# Tuning a nanobody against a four-helix bundle

The surface covered by the starting nanobody combined a helical face, where acidic side chains lay among nonpolar ones, with the extended N-terminal segment of the target, a four-helix bundle protein from Luteitalea.

Target sequence: MSELPRQDLVARARVFSVRLLKVCEGLFRDPGCSRRFVENLAAAGTAIGQNLSEAQSSMSRRQMAQCYRVALRESREARHSLQIVHDLHKGDASEVAWLAGEANEFIAMLVTSVRRLDEPADRDGSLR

Starting nanobody: EVQLQASGGGLVQAGGSLRLSCAASGSILSFRSTAWYRQSPGKERELVAKSRYGLTEYADSVKGRFTISNDAAKNTVDLQMNSLKPEDTAVYYCNAVVLRGSIDSFYYEDVWGQGTQVTVSS

Modelled complex:
Amino acid sequence: MSELPRQDLVARARVFSVRLLKVCEGLFRDPGCSRRFVENLAAAGTAIGQNLSEAQSSMSRRQMAQCYRVALRESREARHSLQIVHDLHKGDASEVAWLAGEANEFIAMLVTSVRRLDEPADRDGSLR
Amino acid sequence: EVQLQASGGGLVQAGGSLRLSCAASGSILSFRSTAWYRQSPGKERELVAKSRYGLTEYADSVKGRFTISNDAAKNTVDLQMNSLKPEDTAVYYCNAVVLRGSIDSFYYEDVWGQGTQVTVSS
Repeated sequence: MSELPRQDLVARARVFSVRLLKVCEGLFRDPGCSRRFVENLAAAGTAIGQNLSEAQSSMSRRQMAQCYRVALRESREARHSLQIVHDLHKGDASEVAWLAGEANEFIAMLVTSVRRLDEPADRDGSLR
Repeated sequence: EVQLQASGGGLVQAGGSLRLSCAASGSILSFRSTAWYRQSPGKERELVAKSRYGLTEYADSVKGRFTISNDAAKNTVDLQMNSLKPEDTAVYYCNAVVLRGSIDSFYYEDVWGQGTQVTVSS
């Protein structure tokens, strides 16, 4: 099976952020949703792409790993908050499920990347 | 490459239970979706249960009796089958769409396991 073309993860995170903010717009109009909760969800979810973008411009393995660790933390926070939204039966259910699934995939990719960067690196400094 | 291995089939009396397990071998980052299908002789393969984005979907004939789940520690997809009926007799196949690769070069692979026979006697 041939490998699919590489994906721009930053662009994928931007799509996630746009769809997240559209869900958040509806949640802001829901009197049963805490405004602070929705603001925190929106902040966490949009920070994923910001940190992935910063990691692309990093000059060192250490700086890249720090950006990935922040993105991972934000992805976990976003997933948790989206699970709460789902459990409250708020928002468009299919959109909330899609967003939680995307956050889960960001987590999976970032866990692997942080783990590789935390292993003893080969001496050419390449990411593995 | 990812391979799926289904197990847990067998002969069981009507009203009984079986738990099917589908283990993924190889390196995966995550399951995007998982499913169980079944095929009786002379019929087309039909969807039994599917899980995607945390949402589950079941064929009407198995709702309330079957439960699809994942075991992340074992990298398996399971199907708990309760209150089995002779009509559930079939070869059961697991299917998954898996996320593979790395953060810089990720991709999805649609993989199928070999069938496992479930026979429910009256």

Residues are numbered sequentially along each chain, without an antibody numbering scheme. All structures and effects on binding were computed rather than measured.

Initially, the binder's CDR1 and CDR2 lay along the target helix running through Ala97, Glu105 and Thr112. CDR3 reached from that helix to target Leu9, Arg12 and the N-terminus. Each mutant was made from the running best and compared with it.

## 1. R32A + L55Q

The predicted effect of R32A + L55Q on binding was strongly negative, and the mutant could not be placed reliably on the target. In CDR1, Arg32 had formed salt bridges with target Glu102 and Glu105, despite the like charge of target Arg12 nearby. In CDR2, Leu55 had rested against target Ala97. Losing the charge pairing or making a nonpolar contact polar could each have been responsible.

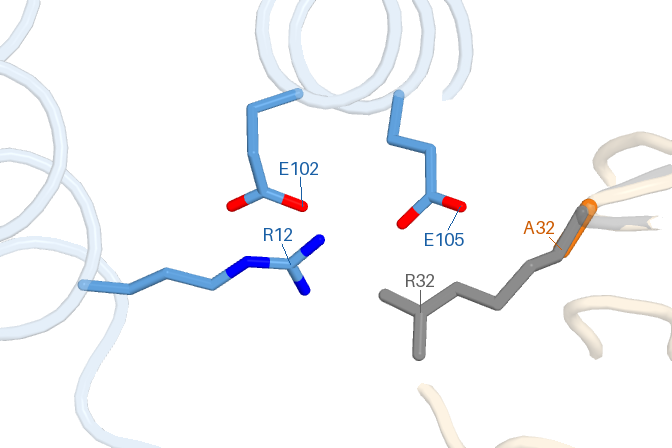
R32A on the earlier pose near target Arg12, Glu102 and Glu105, with the old side chain gray, the new one orange and target residues blue. The close-ups each come from a single predicted structure, whose polar contacts are dashed; the description keeps to bonds found in a majority of the models.

## 2. F106W + Y108R

Applied to this binder, F106W + Y108R was predicted to be highly detrimental, leaving no dependable pose. Within CDR3, Phe106 had lain against target Gln7, Leu9 and Met109, while Tyr108 had hydrogen-bonded to target Arg12 and Glu105. An arginine there might repel Arg12, but this mutant could not separate that effect from the larger ring at 106.

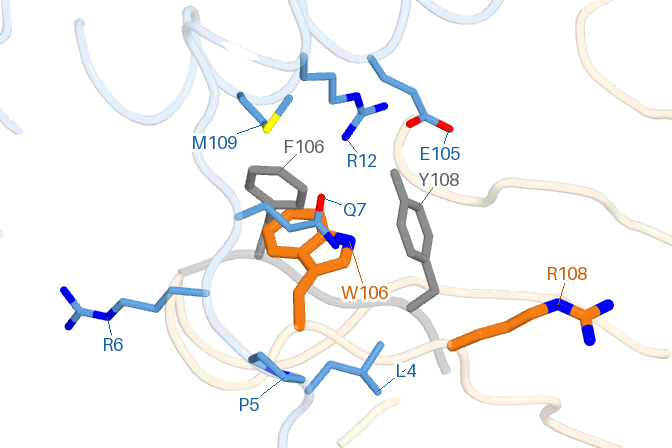
F106W + Y108R on the earlier pose, with target Gln7, Arg12, Glu105 and Met109.

## 3. D104E

Adding D104E was expected to make binding weaker. Asp104 in CDR3 had only grazed target Arg6, Gln7 and Tyr68, and the mutant's pose was uncertain. Glutamate keeps the charge and adds a methylene, so length may have mattered, although such faint contacts explained little.

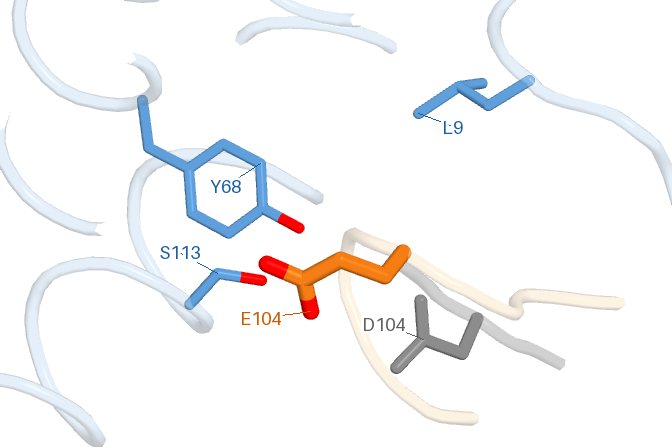
D104E on the earlier pose, with target Leu9, Tyr68 and Ser113.

## 4. Y108F

With Y108F, the binder's predicted hold on the target was looser, and no trustworthy pose emerged. Phenylalanine keeps the ring of Tyr108 but lacks its hydroxyl. That group can both donate and accept hydrogen bonds, which probably suited its place between target Arg12 and Glu105.

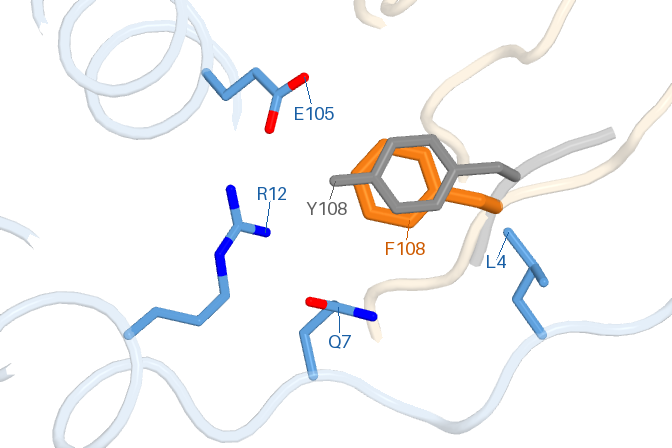
Y108F with target Leu4, Gln7, Arg12 and Glu105.

## 5. Y107K

The modelled effect of Y107K on binding was neutral. Tyr107 in CDR3 had leaned against target Glu3. Lysine might have paired with that acid, but it found no lasting partner, and the binder adopted a different pose. The starting design remained the running best.

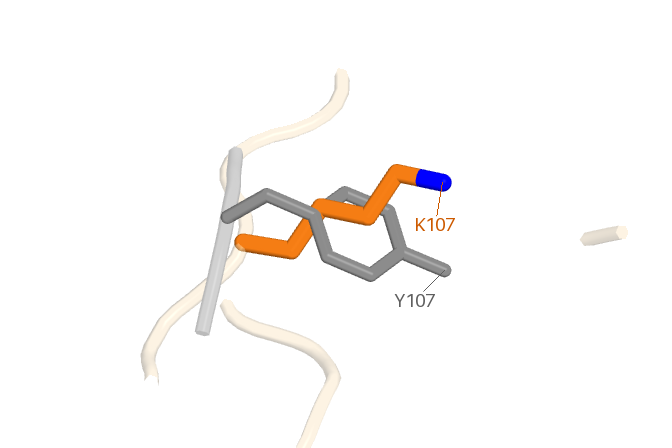
Y107K, with the old binder laid onto the new pose.

## 6. G54I

The G54I change was predicted to help binding. Gly54 in CDR2 had made no persistent contact, whereas isoleucine reached target His86, Ala97 and Ala100. Small alanines leave room on a helix surface, which the branched nonpolar side chain plausibly filled. Binder Arg32 also settled against target Glu105 and binder Arg52 against target Gly101, though Arg52 neared target Arg12 and binder Leu29 left target Thr112. This mutant became the running best.

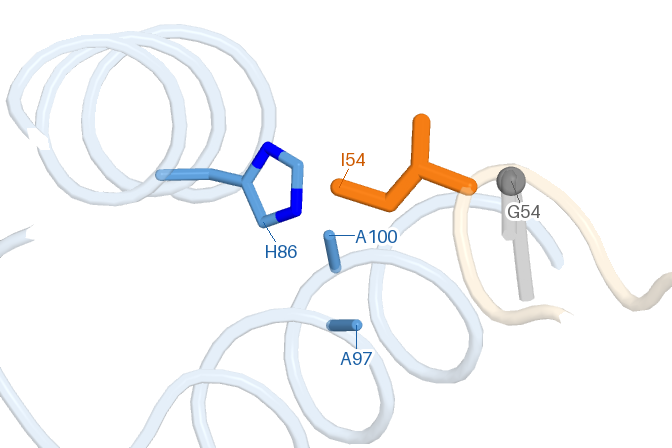
G54I with target His86, Ala97 and Ala100.

## 7. I54D + Y108I

The computed effect of I54D + Y108I on binding was strongly negative, with no reliable pose. Aspartate put a charge where Ile54 had covered target His86, Ala97 and Ala100, and isoleucine could not reproduce the hydrogen bonds from Tyr108 to target Arg12 and Glu105. Either loss could have contributed.

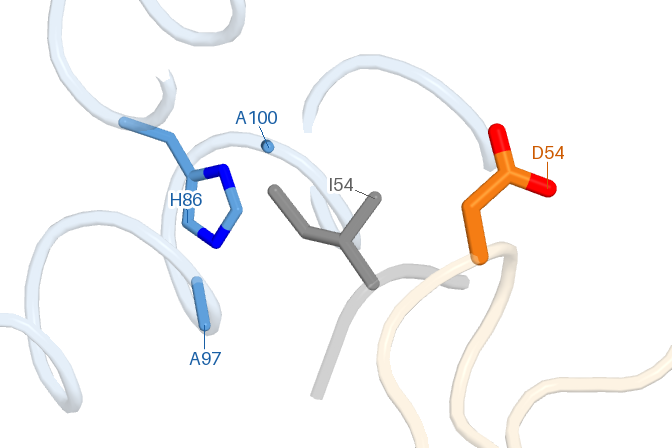
I54D with target His86, Ala97 and Ala100.

## 8. Y108I

Applied alone, Y108I was predicted to be highly detrimental, again without a credible pose. It was therefore enough for a large loss, which left the cost of Asp54 unknown. Like phenylalanine, isoleucine offers no polar group to target Arg12 and Glu105, and it also lacks the ring's reach.

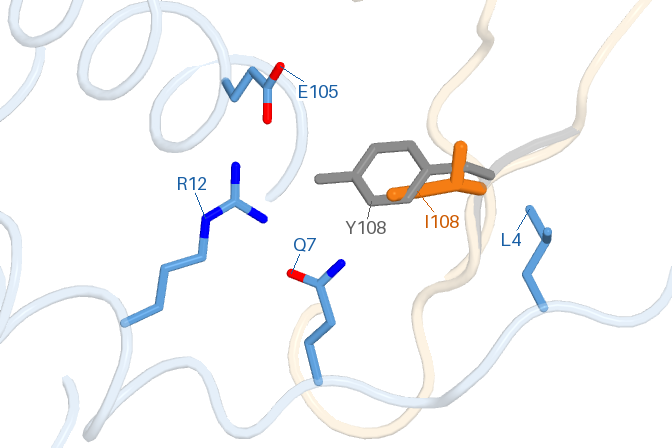
Y108I with target Leu4, Gln7, Arg12 and Glu105.

## 9. G101T

Adding G101T was expected to weaken binding. The binder's Gly101, in CDR3, had only brushed target Met109 and Thr112. Threonine made firmer contact with Thr112, and binder Tyr107 gained target Leu4, but the backbone of binder Ile103 lost its hydrogen bond to target Ser113. The loop may have needed glycine's conformational freedom more than an extra contact.

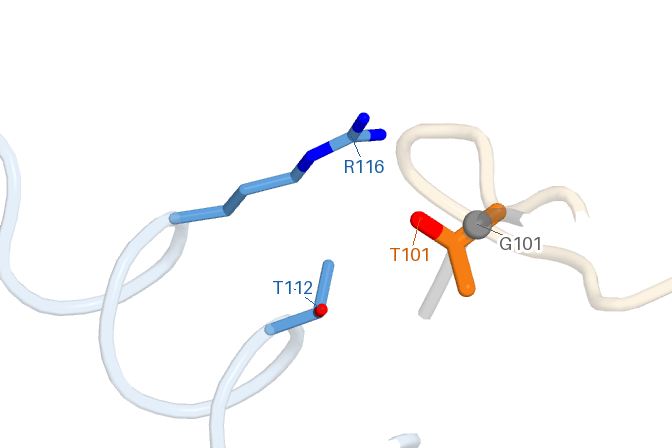
G101T with target Thr112 and Arg116.

## 10. L99T

L99T left the predicted hold on the target neither tighter nor looser. Leu99 in CDR3 had lain against target Glu105 and Met109; threonine kept Met109 and hydrogen-bonded to Glu105. As the pose shifted, CDR1 gained hydrogen bonds to target Thr112 and Arg116, while binder Tyr108 lost its bond to Glu105 and binder Ile103 its bond to target Ser113. Gains and losses apparently cancelled, and Leu99 was retained.

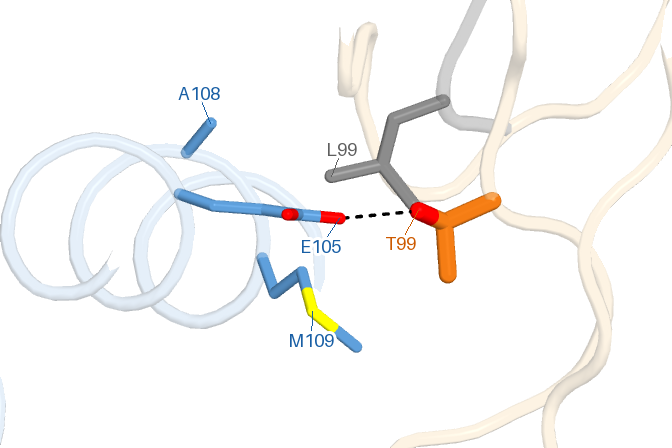
L99T with target Glu105, Ala108 and Met109.

## 11. R52L + L55I

The modelled effect of R52L + L55I on binding was detrimental. Arg52 in CDR2 had touched target Gly101 and formed salt bridges with target Glu102 and Glu105; leucine held no stable contact. Ile55 still met target Ala97, although binder Ile54 lost target Ala100. The missing salt bridges were the likelier cause, despite relief from target Arg12's like charge, but neither substitution was tested alone.

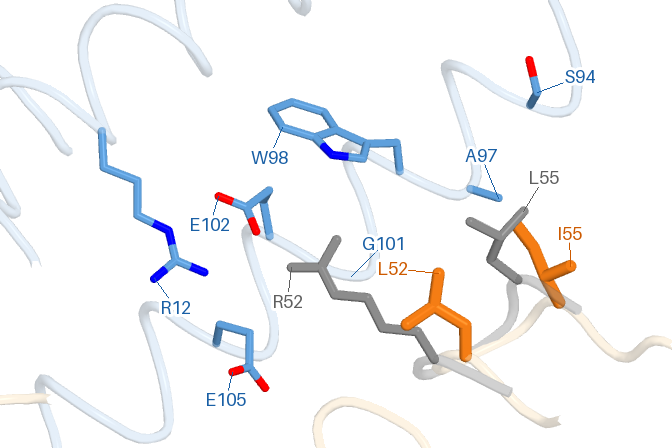
R52L + L55I with target Arg12, Ala97, Gly101, Glu102 and Glu105.

## 12. L29V

The L29V change was predicted to help binding. In the running best, Leu29 of CDR1 had no consistent contact, whereas valine nestled against target Ala108 and Thr112. The shorter side chain perhaps fitted this patch of helix more easily. Binder Tyr108 also gained packing against target Arg12, while binder Phe106 lost target Leu9. Val29 joined Ile54 in the running best.

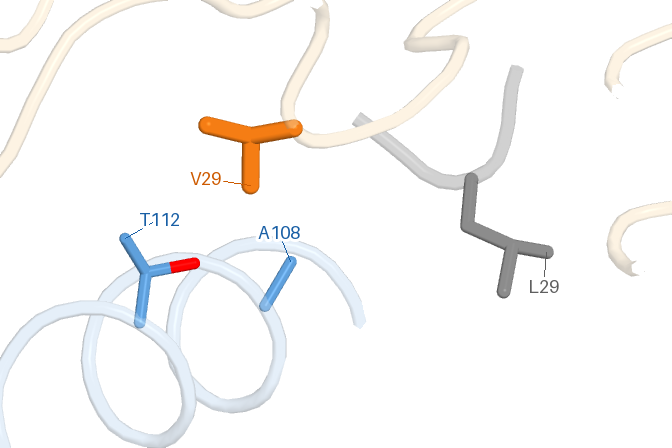
L29V with target Ala108 and Thr112, the old binder laid onto the new pose.

## 13. D104N + F106W

The predicted effect of D104N + F106W on binding was positive. Asp104 had made a backbone hydrogen bond to target Arg6, while asparagine, similar in length but uncharged, had no steady partner. Trp106 preserved phenylalanine's backbone bond to target Gln7 and its contacts with Gln7, Met109 and Thr112, and also reached Leu9.

Binder Tyr108 gained a backbone bond with target Leu4, and binder Ile103 met target Tyr68 but lost its bond to Ser113. Binder Val29 lost target Thr112. The larger ring may have covered the nonpolar patch better, though neither substitution was isolated. Both were carried forward, and tryptophan's acceptance here pointed to Y108R as the likelier problem in mutant 2.

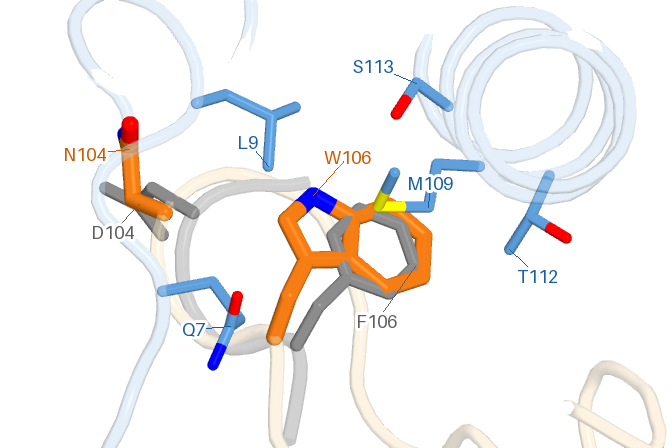
D104N + F106W with target Gln7, Leu9, Met109, Thr112 and Ser113.

## 14. L99W

Applied to this binder, L99W was predicted to be highly detrimental. Tryptophan kept leucine's contact with target Met109 and added Thr112, but binder Trp106 lost Thr112. The bulky rings may have competed for space, consistent with the earlier tolerance of a small threonine at 99.

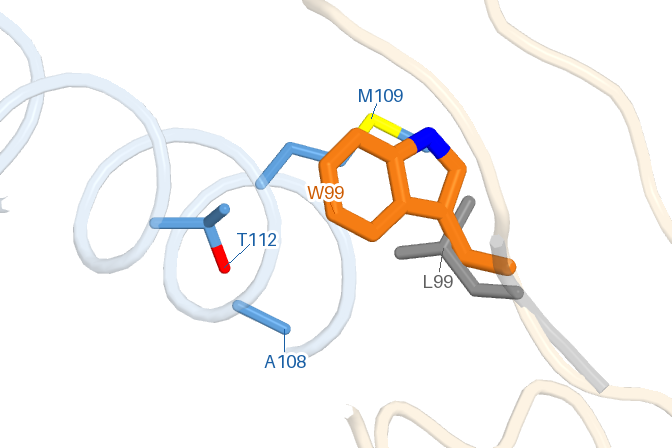
L99W with target Ala108, Met109 and Thr112.

## 15. D110Y

Adding D110Y was expected to make binding much weaker. Asp110 in CDR3 had shared a backbone hydrogen bond with target Ser2, whereas tyrosine kept no regular contact. The pose shifted, and despite new packing elsewhere, binder Arg52 lost target Gly101 and its salt bridge to Glu105. Since tyrosine has the same backbone groups, its side chain presumably disturbed the loop's placement indirectly.

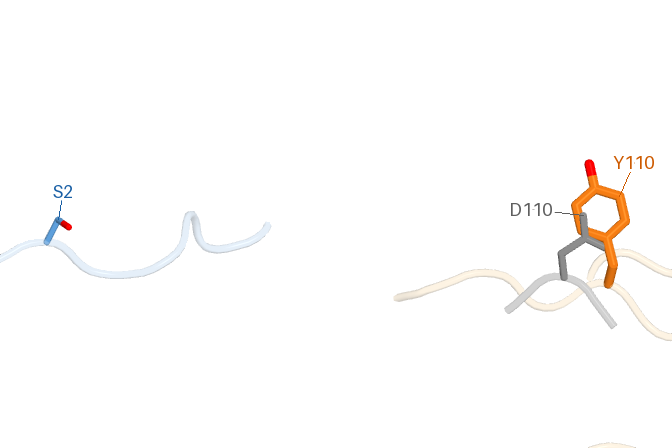
D110Y with target Ser2.

## 16. Y53G + V111A

With Y53G + V111A, the predicted hold on the target was far looser. Tyr53 in CDR2 had spanned target Arg79, Gln83, Ala100, Gly101 and Asn104, hydrogen-bonding to Gln83; glycine only skimmed Gly101 and Asn104. Binder Arg32 and Arg52 also lost their salt bridges to target Glu105. In CDR3, Ala111 touched target Met1 more firmly than valine had. Removing the tyrosine probably dominated, though the pair was only tested together.

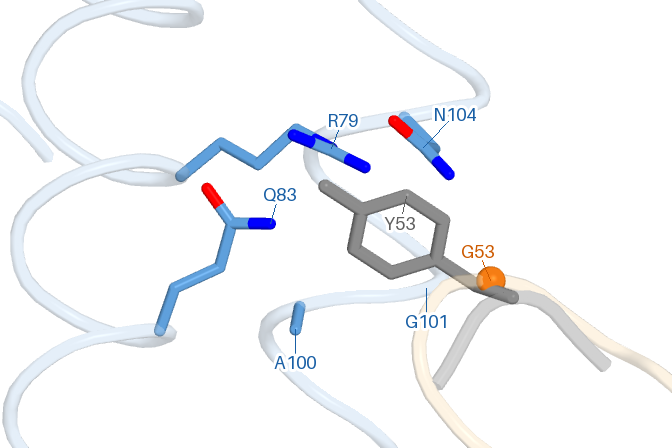
Y53G with target Arg79, Gln83, Ala100, Gly101 and Asn104.

## What this target wants from a binder

The best design was mutant 13, carrying L29V + G54I + D104N + F106W. It was predicted to bind far better than the starting nanobody, with a confidently modelled interface.

Final sequence: EVQLQASGGGLVQAGGSLRLSCAASGSIVSFRSTAWYRQSPGKERELVAKSRYILTEYADSVKGRFTISNDAAKNTVDLQMNSLKPEDTAVYYCNAVVLRGSINSWYYEDVWGQGTQVTVSS

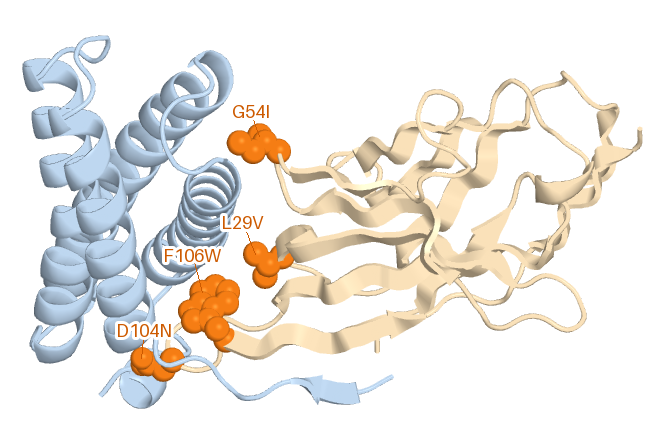
The final complex, with the target pale blue, the binder pale orange and side chains that differ from the start as orange spheres.

The predictions favored compact nonpolar side chains against the helical face: binder Ile54 over target His86, Ala97 and Ala100, and binder Val29 beside target Ala108. They also favored binder Tyr108, whose hydroxyl suited target Arg12 and Glu105. Paired substitutions gave less direct support for binder Arg32 and Arg52 facing target Glu102 and Glu105, for Tyr53 spanning neighboring helices, and for Trp106, accompanied by Asn104, over target Leu9 and Met109.

CDR3 made backbone hydrogen bonds with target Ser2, Leu4 and Gln7, and the predictions favored keeping its Gly101 and Asp110. They disfavored a bulky ring at binder position 99 or 110, threonine at 101, glutamate at 104 and a purely nonpolar side chain at 108. An added contact was no guarantee of better predicted binding when neighboring interactions were lost.